# Side-chain preferences of a minibinder against a pyridoxamine 5'-phosphate oxidase family protein

The binder covers a stretch of strands and loops on a pyridoxamine 5'-phosphate oxidase family protein from Sporomusaceae. A loop of this 64-residue minibinder lies on a partly nonpolar patch bordered by arginines, while its first helix crosses a region of exposed backbone beside a histidine.

Target sequence: MKQVEELKEFFAANKGTGTLSTANAKGQVSSAVYATPHFLPDGQLAFIMRDRRTWANIQENPHACYLFLQHGHQGKRLYLTKTGDETNSERLFALRRRDYGEKEIGEDLHLVIFRLDEVRPLIGG

Starting binder sequence: MKRNFLVVLELEDDSELKEDLEDIKENFRMIVAEGYGLPADSPRAKAVSKMIGDTLYIFIEVDN

A model of the two together, with the target as the first chain:
Amino acid sequence: MKQVEELKEFFAANKGTGTLSTANAKGQVSSAVYATPHFLPDGQLAFIMRDRRTWANIQENPHACYLFLQHGHQGKRLYLTKTGDETNSERLFALRRRDYGEKEIGEDLHLVIFRLDEVRPLIGG
Amino acid sequence: MKRNFLVVLELEDDSELKEDLEDIKENFRMIVAEGYGLPADSPRAKAVSKMIGDTLYIFIEVDN
């Protein structure tokens, strides 16, 4: 909980570019640009996903890495394991950062929930 | 001397990123400024960005 709270404060105070890396059951890797994670009250993290490759991968392989790149050769790598998901849940809609309007009507959204396994610096580790 | 950089990012259609696009632009502006020995907040590095389709274009000019 202390590590997660420090991480939450870090993302609130720091700008950067994040990517979420996933793999399918065969180990084929994909990386996509993702906003910073949502922090849940129980200390888990979450990302909201559409029906794209990242969602397909995480259904076959629960492991993910979120790389957050900052200026000055700084950043973090978050190692994550999926623990659950919720499709179009009330919690998902309460968490999302903006109302997407008509563009998003008819598409499923998935709140994918992760346990934080490890935090490492961008360089080293 | 003025130098110009173009960063091109192909994004998933994930609308969670729309507020983060300004942060992404600023992150790249700061990286470029620091590459020329300027402070990250230097007014000598300027950036503008535009989404066209699912592609984010970031134009950066550094006067060093």

All structures and outcomes here are predictions, with no binding measured. Each step modifies the running best, initially the starting design, and its replacements are kept only if it ranks better.

## The binder's loop and first helix

Step 1 replaces E with Y at position 12 and D with T at position 20, and ranks about the same. Binder E12 hydrogen-bonds to target Y34 and T54, whereas D20 only grazes the surface. The variant's placement is uncertain, so contacts cannot explain the tolerance.

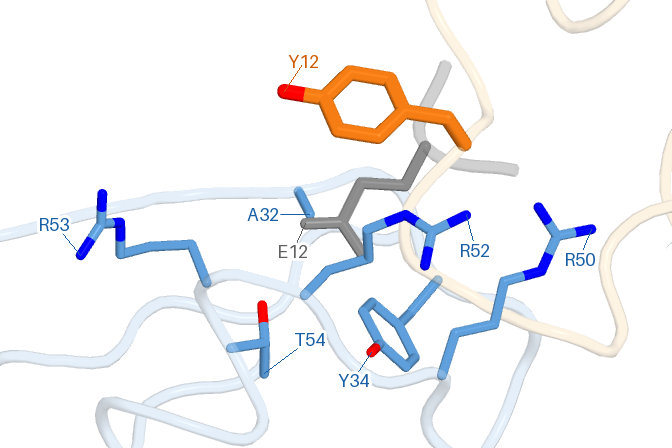
E to Y at position 12 near target Y34, R52 and T54, with the old side chain gray, the new one orange and target residues blue. In every panel, a dashed line is a polar contact in that particular model; some don't hold up in repeat predictions, and the text doesn't count them.

Step 2, K to D at position 18 and M to E at position 30, leaves the ranking essentially unchanged. Binder D18 makes no lasting contact, while E30 still rests on target H71 and pairs with target K15. The binder shifts and its D13 loses a salt bridge to target R50, so gains may offset losses.

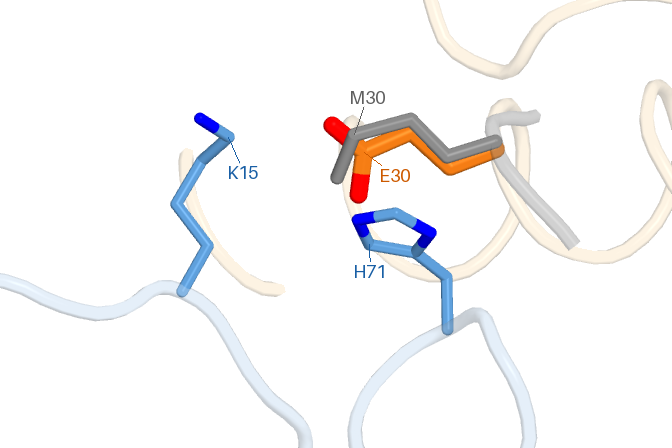
M to E at position 30, beside target K15 and H71.

With K to E at position 18 and N to Q at position 27, step 3 ranks worse. Binder N27 hydrogen-bonds to target T17 and the backbone of L69 and H71. A longer amide may overshoot these partners, though the variant cannot be placed reliably and either replacement could be responsible.

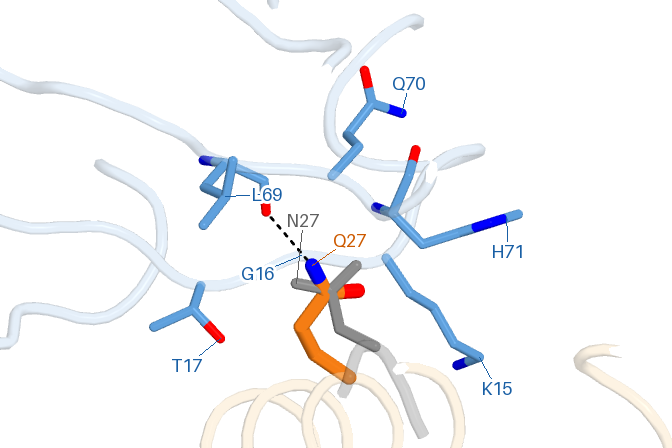
N to Q at position 27, among target T17, L69 and H71.

Step 4 combines N to Q at position 27 with E to S at position 34 and also ranks worse. Binder E34 hydrogen-bonds to target H71 and the G72 backbone, probably beyond serine's reach. No dependable pose emerges, but a second decline with glutamine casts suspicion on that replacement.

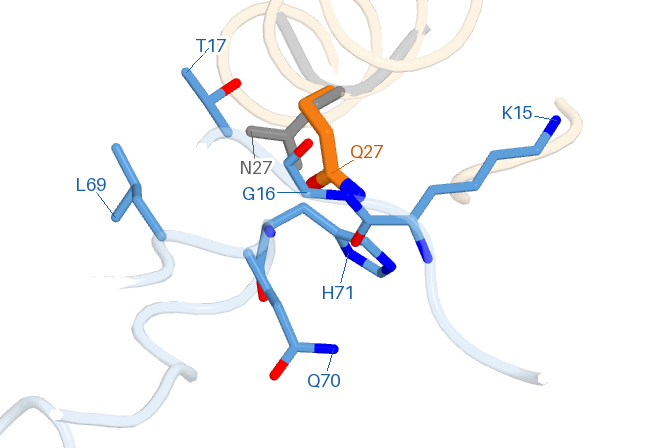
N to Q at position 27, overlaid on the earlier pose near target T17, L69 and H71.

In step 5, D to V at position 14 and D to W at position 23 make little difference to the ranking. The tryptophan extends contact from target K15 to G16, the valine merely brushes target R98, and the salt bridge to target R50 disappears.

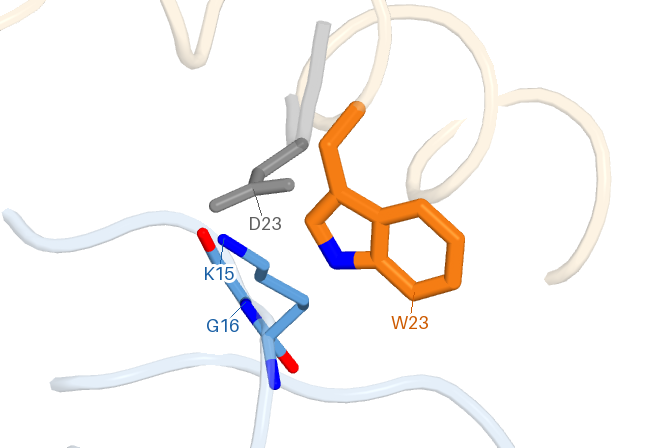
D to W at position 23, beside target K15 and G16.

Step 6, D to Y at position 20 and I to L at position 31, ranks level with the running best. Leucine could plausibly preserve isoleucine's nonpolar contact with target H71, but the pose is too uncertain to tell.

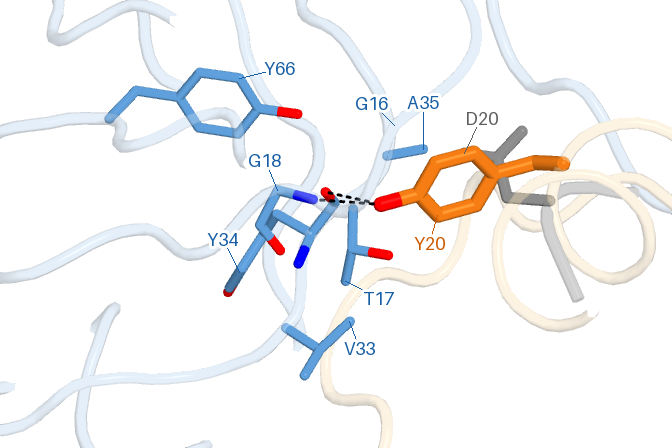
D to Y at position 20, near target T17, V33 and A35.

Replacing I with K at position 24 and E with A at position 34 makes step 7 rank worse. Lysine brings charge to a position lightly touching target G16, T17 and V33, and alanine cannot form glutamate's side-chain hydrogen bonds. Either may matter, and the new contacts are unresolved.

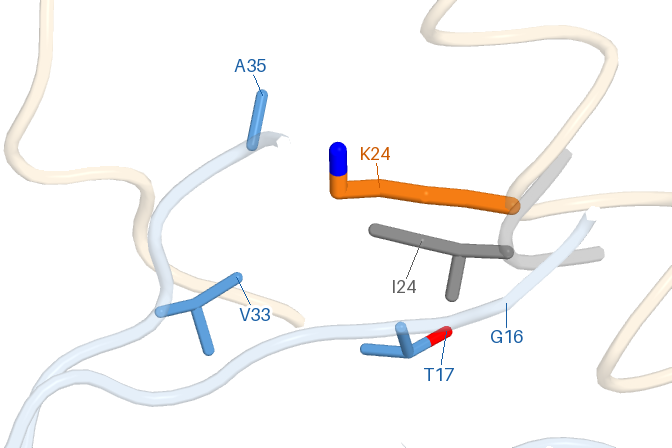
I to K at position 24, near target G16, T17 and V33.

## The target's arginine-rich loop and neighboring strands

Step 8 introduces E to N at position 16 and E to D at position 34, and ranks much as before. In a shifted pose, binder position 16 trades target H38, I48 and R97 for R98. Binder D34 makes no stable contact, suggesting that the bonds of E34 are dispensable in this arrangement.

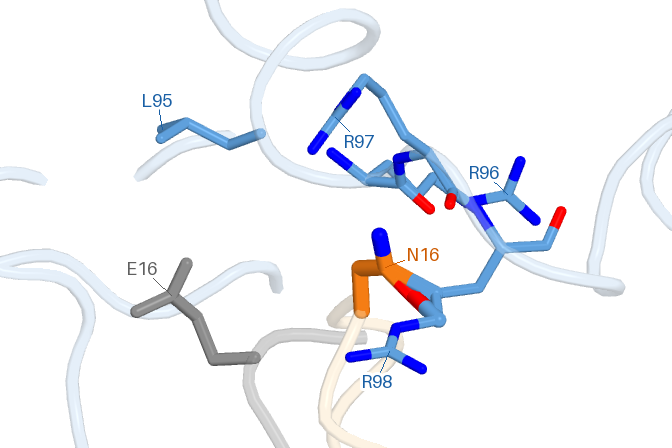
E to N at position 16 near target R97 and R98, with the old binder overlaid on the new pose.

After L to T at position 17 and F to Y at position 28, step 9 ranks about the same. The binder shifts, moving position 17 from target V33, Y34 and A35 to R97, and the new tyrosine settles against target T17. Binder E16 loses its contacts with target H38 and I48, perhaps canceling any benefit.

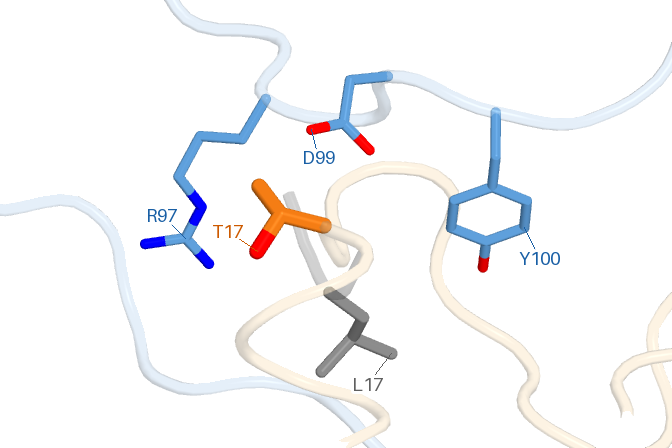
L to T at position 17 near target R97, D99 and Y100, with the old binder overlaid on the new pose.

Step 10, E to S at position 12 and I to G at position 24, ranks worse. Serine may fall short of target Y34 and T54, while glycine removes a nonpolar side chain and tends to destabilize helices. Without a reliable pose, both explanations remain tentative.

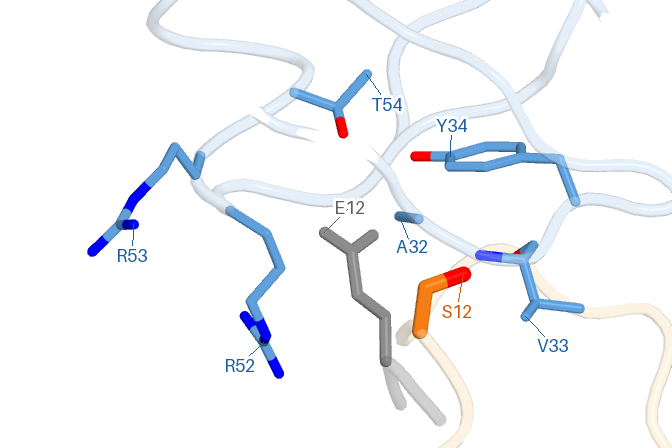
E to S at position 12, overlaid on the earlier pose near target Y34, R52 and T54.

For step 11, D to Y at position 13 and S to Y at position 15, the ranking holds steady. Neither ring finds substantial contact. Binder D54 takes over the salt bridge to target R50, which may compensate for losing binder D13.

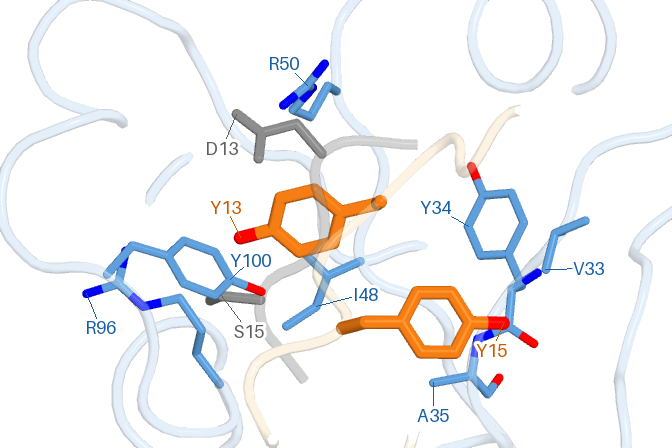
D to Y at position 13 and S to Y at position 15 near target Y34 and R50, with the old binder overlaid on the new pose.

Step 12 makes K to L at position 18 and I to K at position 31, and ranks worse. Binder I31 lies against target H71, and the earlier tolerance of leucine suggests a preference for nonpolar side chains there. The pose is uncertain, however, and position 18 may contribute.

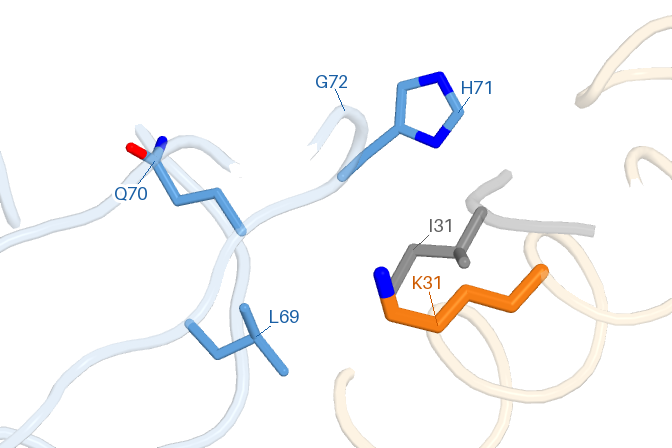
I to K at position 31, near target L69 and H71.

S to H at position 15 and L to I at position 17 leave step 13 roughly level. The histidine only skims target R98. Like threonine before it, the isoleucine leaves the target's V33 patch for R97, suggesting that leucine's original contacts are replaceable.

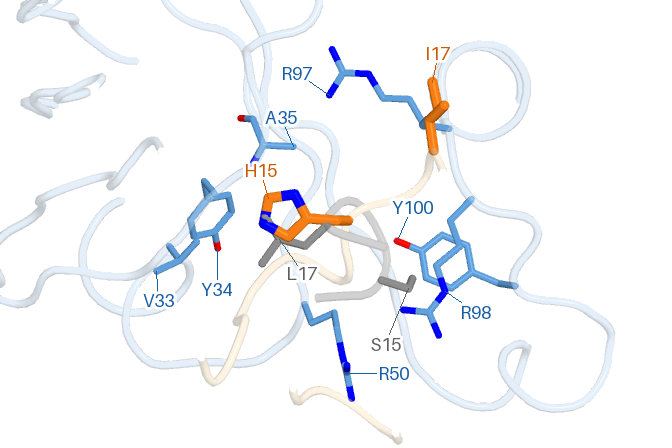
S to H at position 15 and L to I at position 17, near target V33, R97 and R98.

Step 14 pairs D to A at position 13 with E to Q at position 34 and ranks worse. It removes negative charges facing target R50 and H71 and yields no trustworthy pose. Both positions have lost contacts in other steps without penalty, so the cause is unclear.

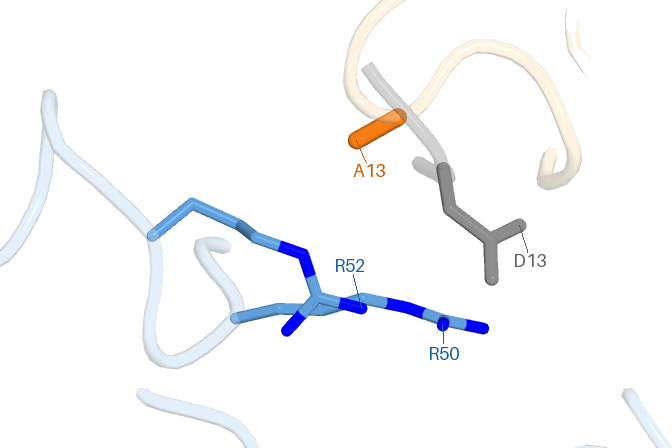
D to A at position 13, overlaid on the earlier pose beside target R50 and R52.

## Around target V33 and T17

In step 15, L to F at position 11 and M to N at position 30 bring no appreciable change in rank. The new side chains keep the old partners, target V33 and H71 respectively, and the larger ring reaches nothing further.

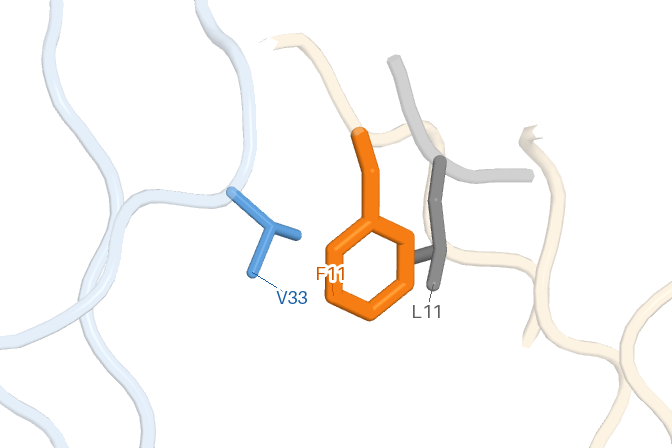
L to F at position 11, beside target V33.

Step 16, E to I at position 16 and L to T at position 17, ranks better and becomes the running best. Binder position 16 exchanges its salt bridge with target R97 for packing against A35 and Y100, while the threonine lies against target R97 and D99. The pose shifts, and binder E12 and D13 form backbone hydrogen bonds with target V33. The same threonine brought no gain in step 9, which points toward isoleucine or the combination, although neither is isolated.

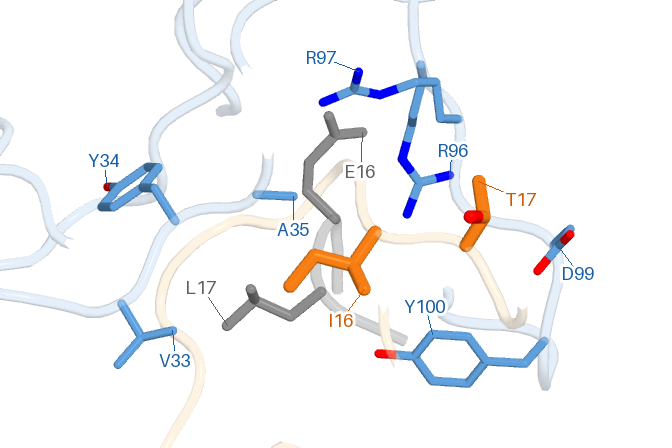
E to I at position 16 and L to T at position 17, among target A35, R97, D99 and Y100.

Adding L to V at position 11 and V to I at position 48, step 17 ranks far better, and both replacements are carried forward. Binder V11 keeps leucine's contacts with target V33 and R50, and binder I48 has no persistent target contact. Elsewhere, binder E10 pairs with the backbone of target V33, binder I24 meets target T17, and binder N27 regains a bond to target L69 lost in step 16. Valine may favor an extended backbone, and isoleucine may adjust the binder's internal packing, but their contributions cannot be separated.

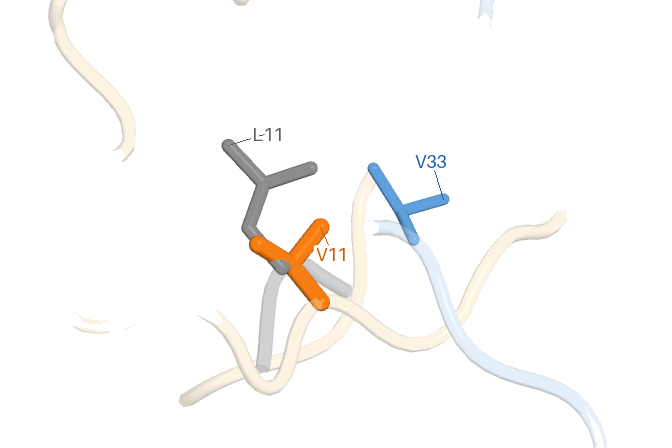
L to V at position 11, beside target V33.

Step 18, E to D at position 10 and N to M at position 27, ranks far worse than this running best. Binder D10 retains the backbone bond to target V33. Methionine touches target K15, G16, Q70 and H71 but makes none of asparagine's hydrogen bonds, the likelier source of the decline.

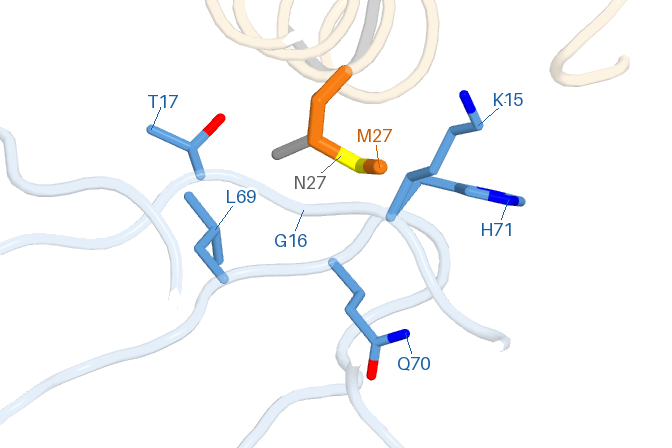
N to M at position 27, among target G16, T17, L69 and H71.

With L to I at position 9 and V to E at position 11, step 19 ranks far worse. Binder I9 still contacts target V33, whereas E11 leaves it and forms a salt bridge with target R50. Binder F28 also loses contact with target L69. The new charge pair seems a poor substitute for nonpolar packing, though position 9 may share responsibility.

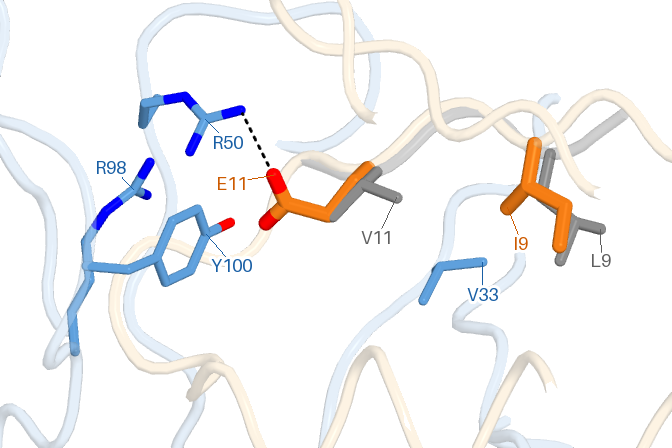
V to E at position 11 and L to I at position 9, near target V33 and R50.

## The interface as a whole

The best design comes from step 17 and ranks far better than the start, with a confidently predicted interface. It carries L to V at position 11, E to I at position 16, L to T at position 17 and V to I at position 48.

Final binder sequence: MKRNFLVVLEVEDDSITKEDLEDIKENFRMIVAEGYGLPADSPRAKAISKMIGDTLYIFIEVDN

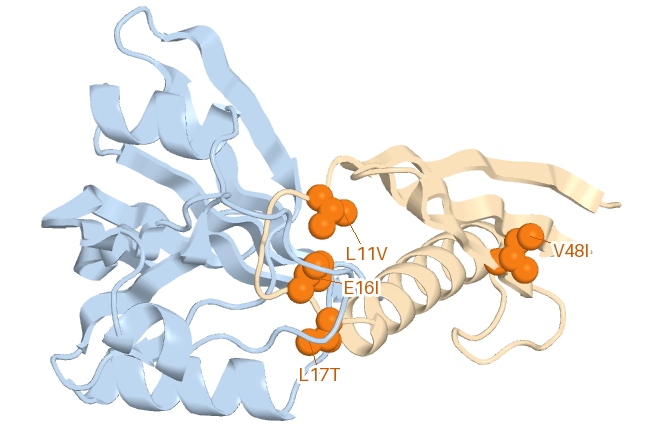
The final complex, with the target pale blue, the binder pale orange and side chains that differ from the start as orange spheres.

The predictions favor a binder that pairs its backbone with target V33 through positions 10 and 12 and covers that residue with nonpolar side chains at positions 9 and 11. Binder E12 hydrogen-bonds to target Y34 and T54, while the acidic D14 and D54 meet the target's arginines. Binder I16 with T17, and V11 with I48, are favored as pairs.

Along the binder's helix, the predictions favor asparagine at position 27, whose short amide bonds to target T17 and nearby backbone. They also favor nonpolar residues at positions 24 and 31 and an acid at position 34. Binder positions 15, 20, 23 and 30 appear more permissive.

Since every replacement has a partner, the list of what to avoid is inferred: glutamine or methionine at position 27, glutamate at 11, lysine at 24 or 31, glycine at 24, and neutral residues at 34. Added aromatic bulk brings no predicted gain in any pairing tried.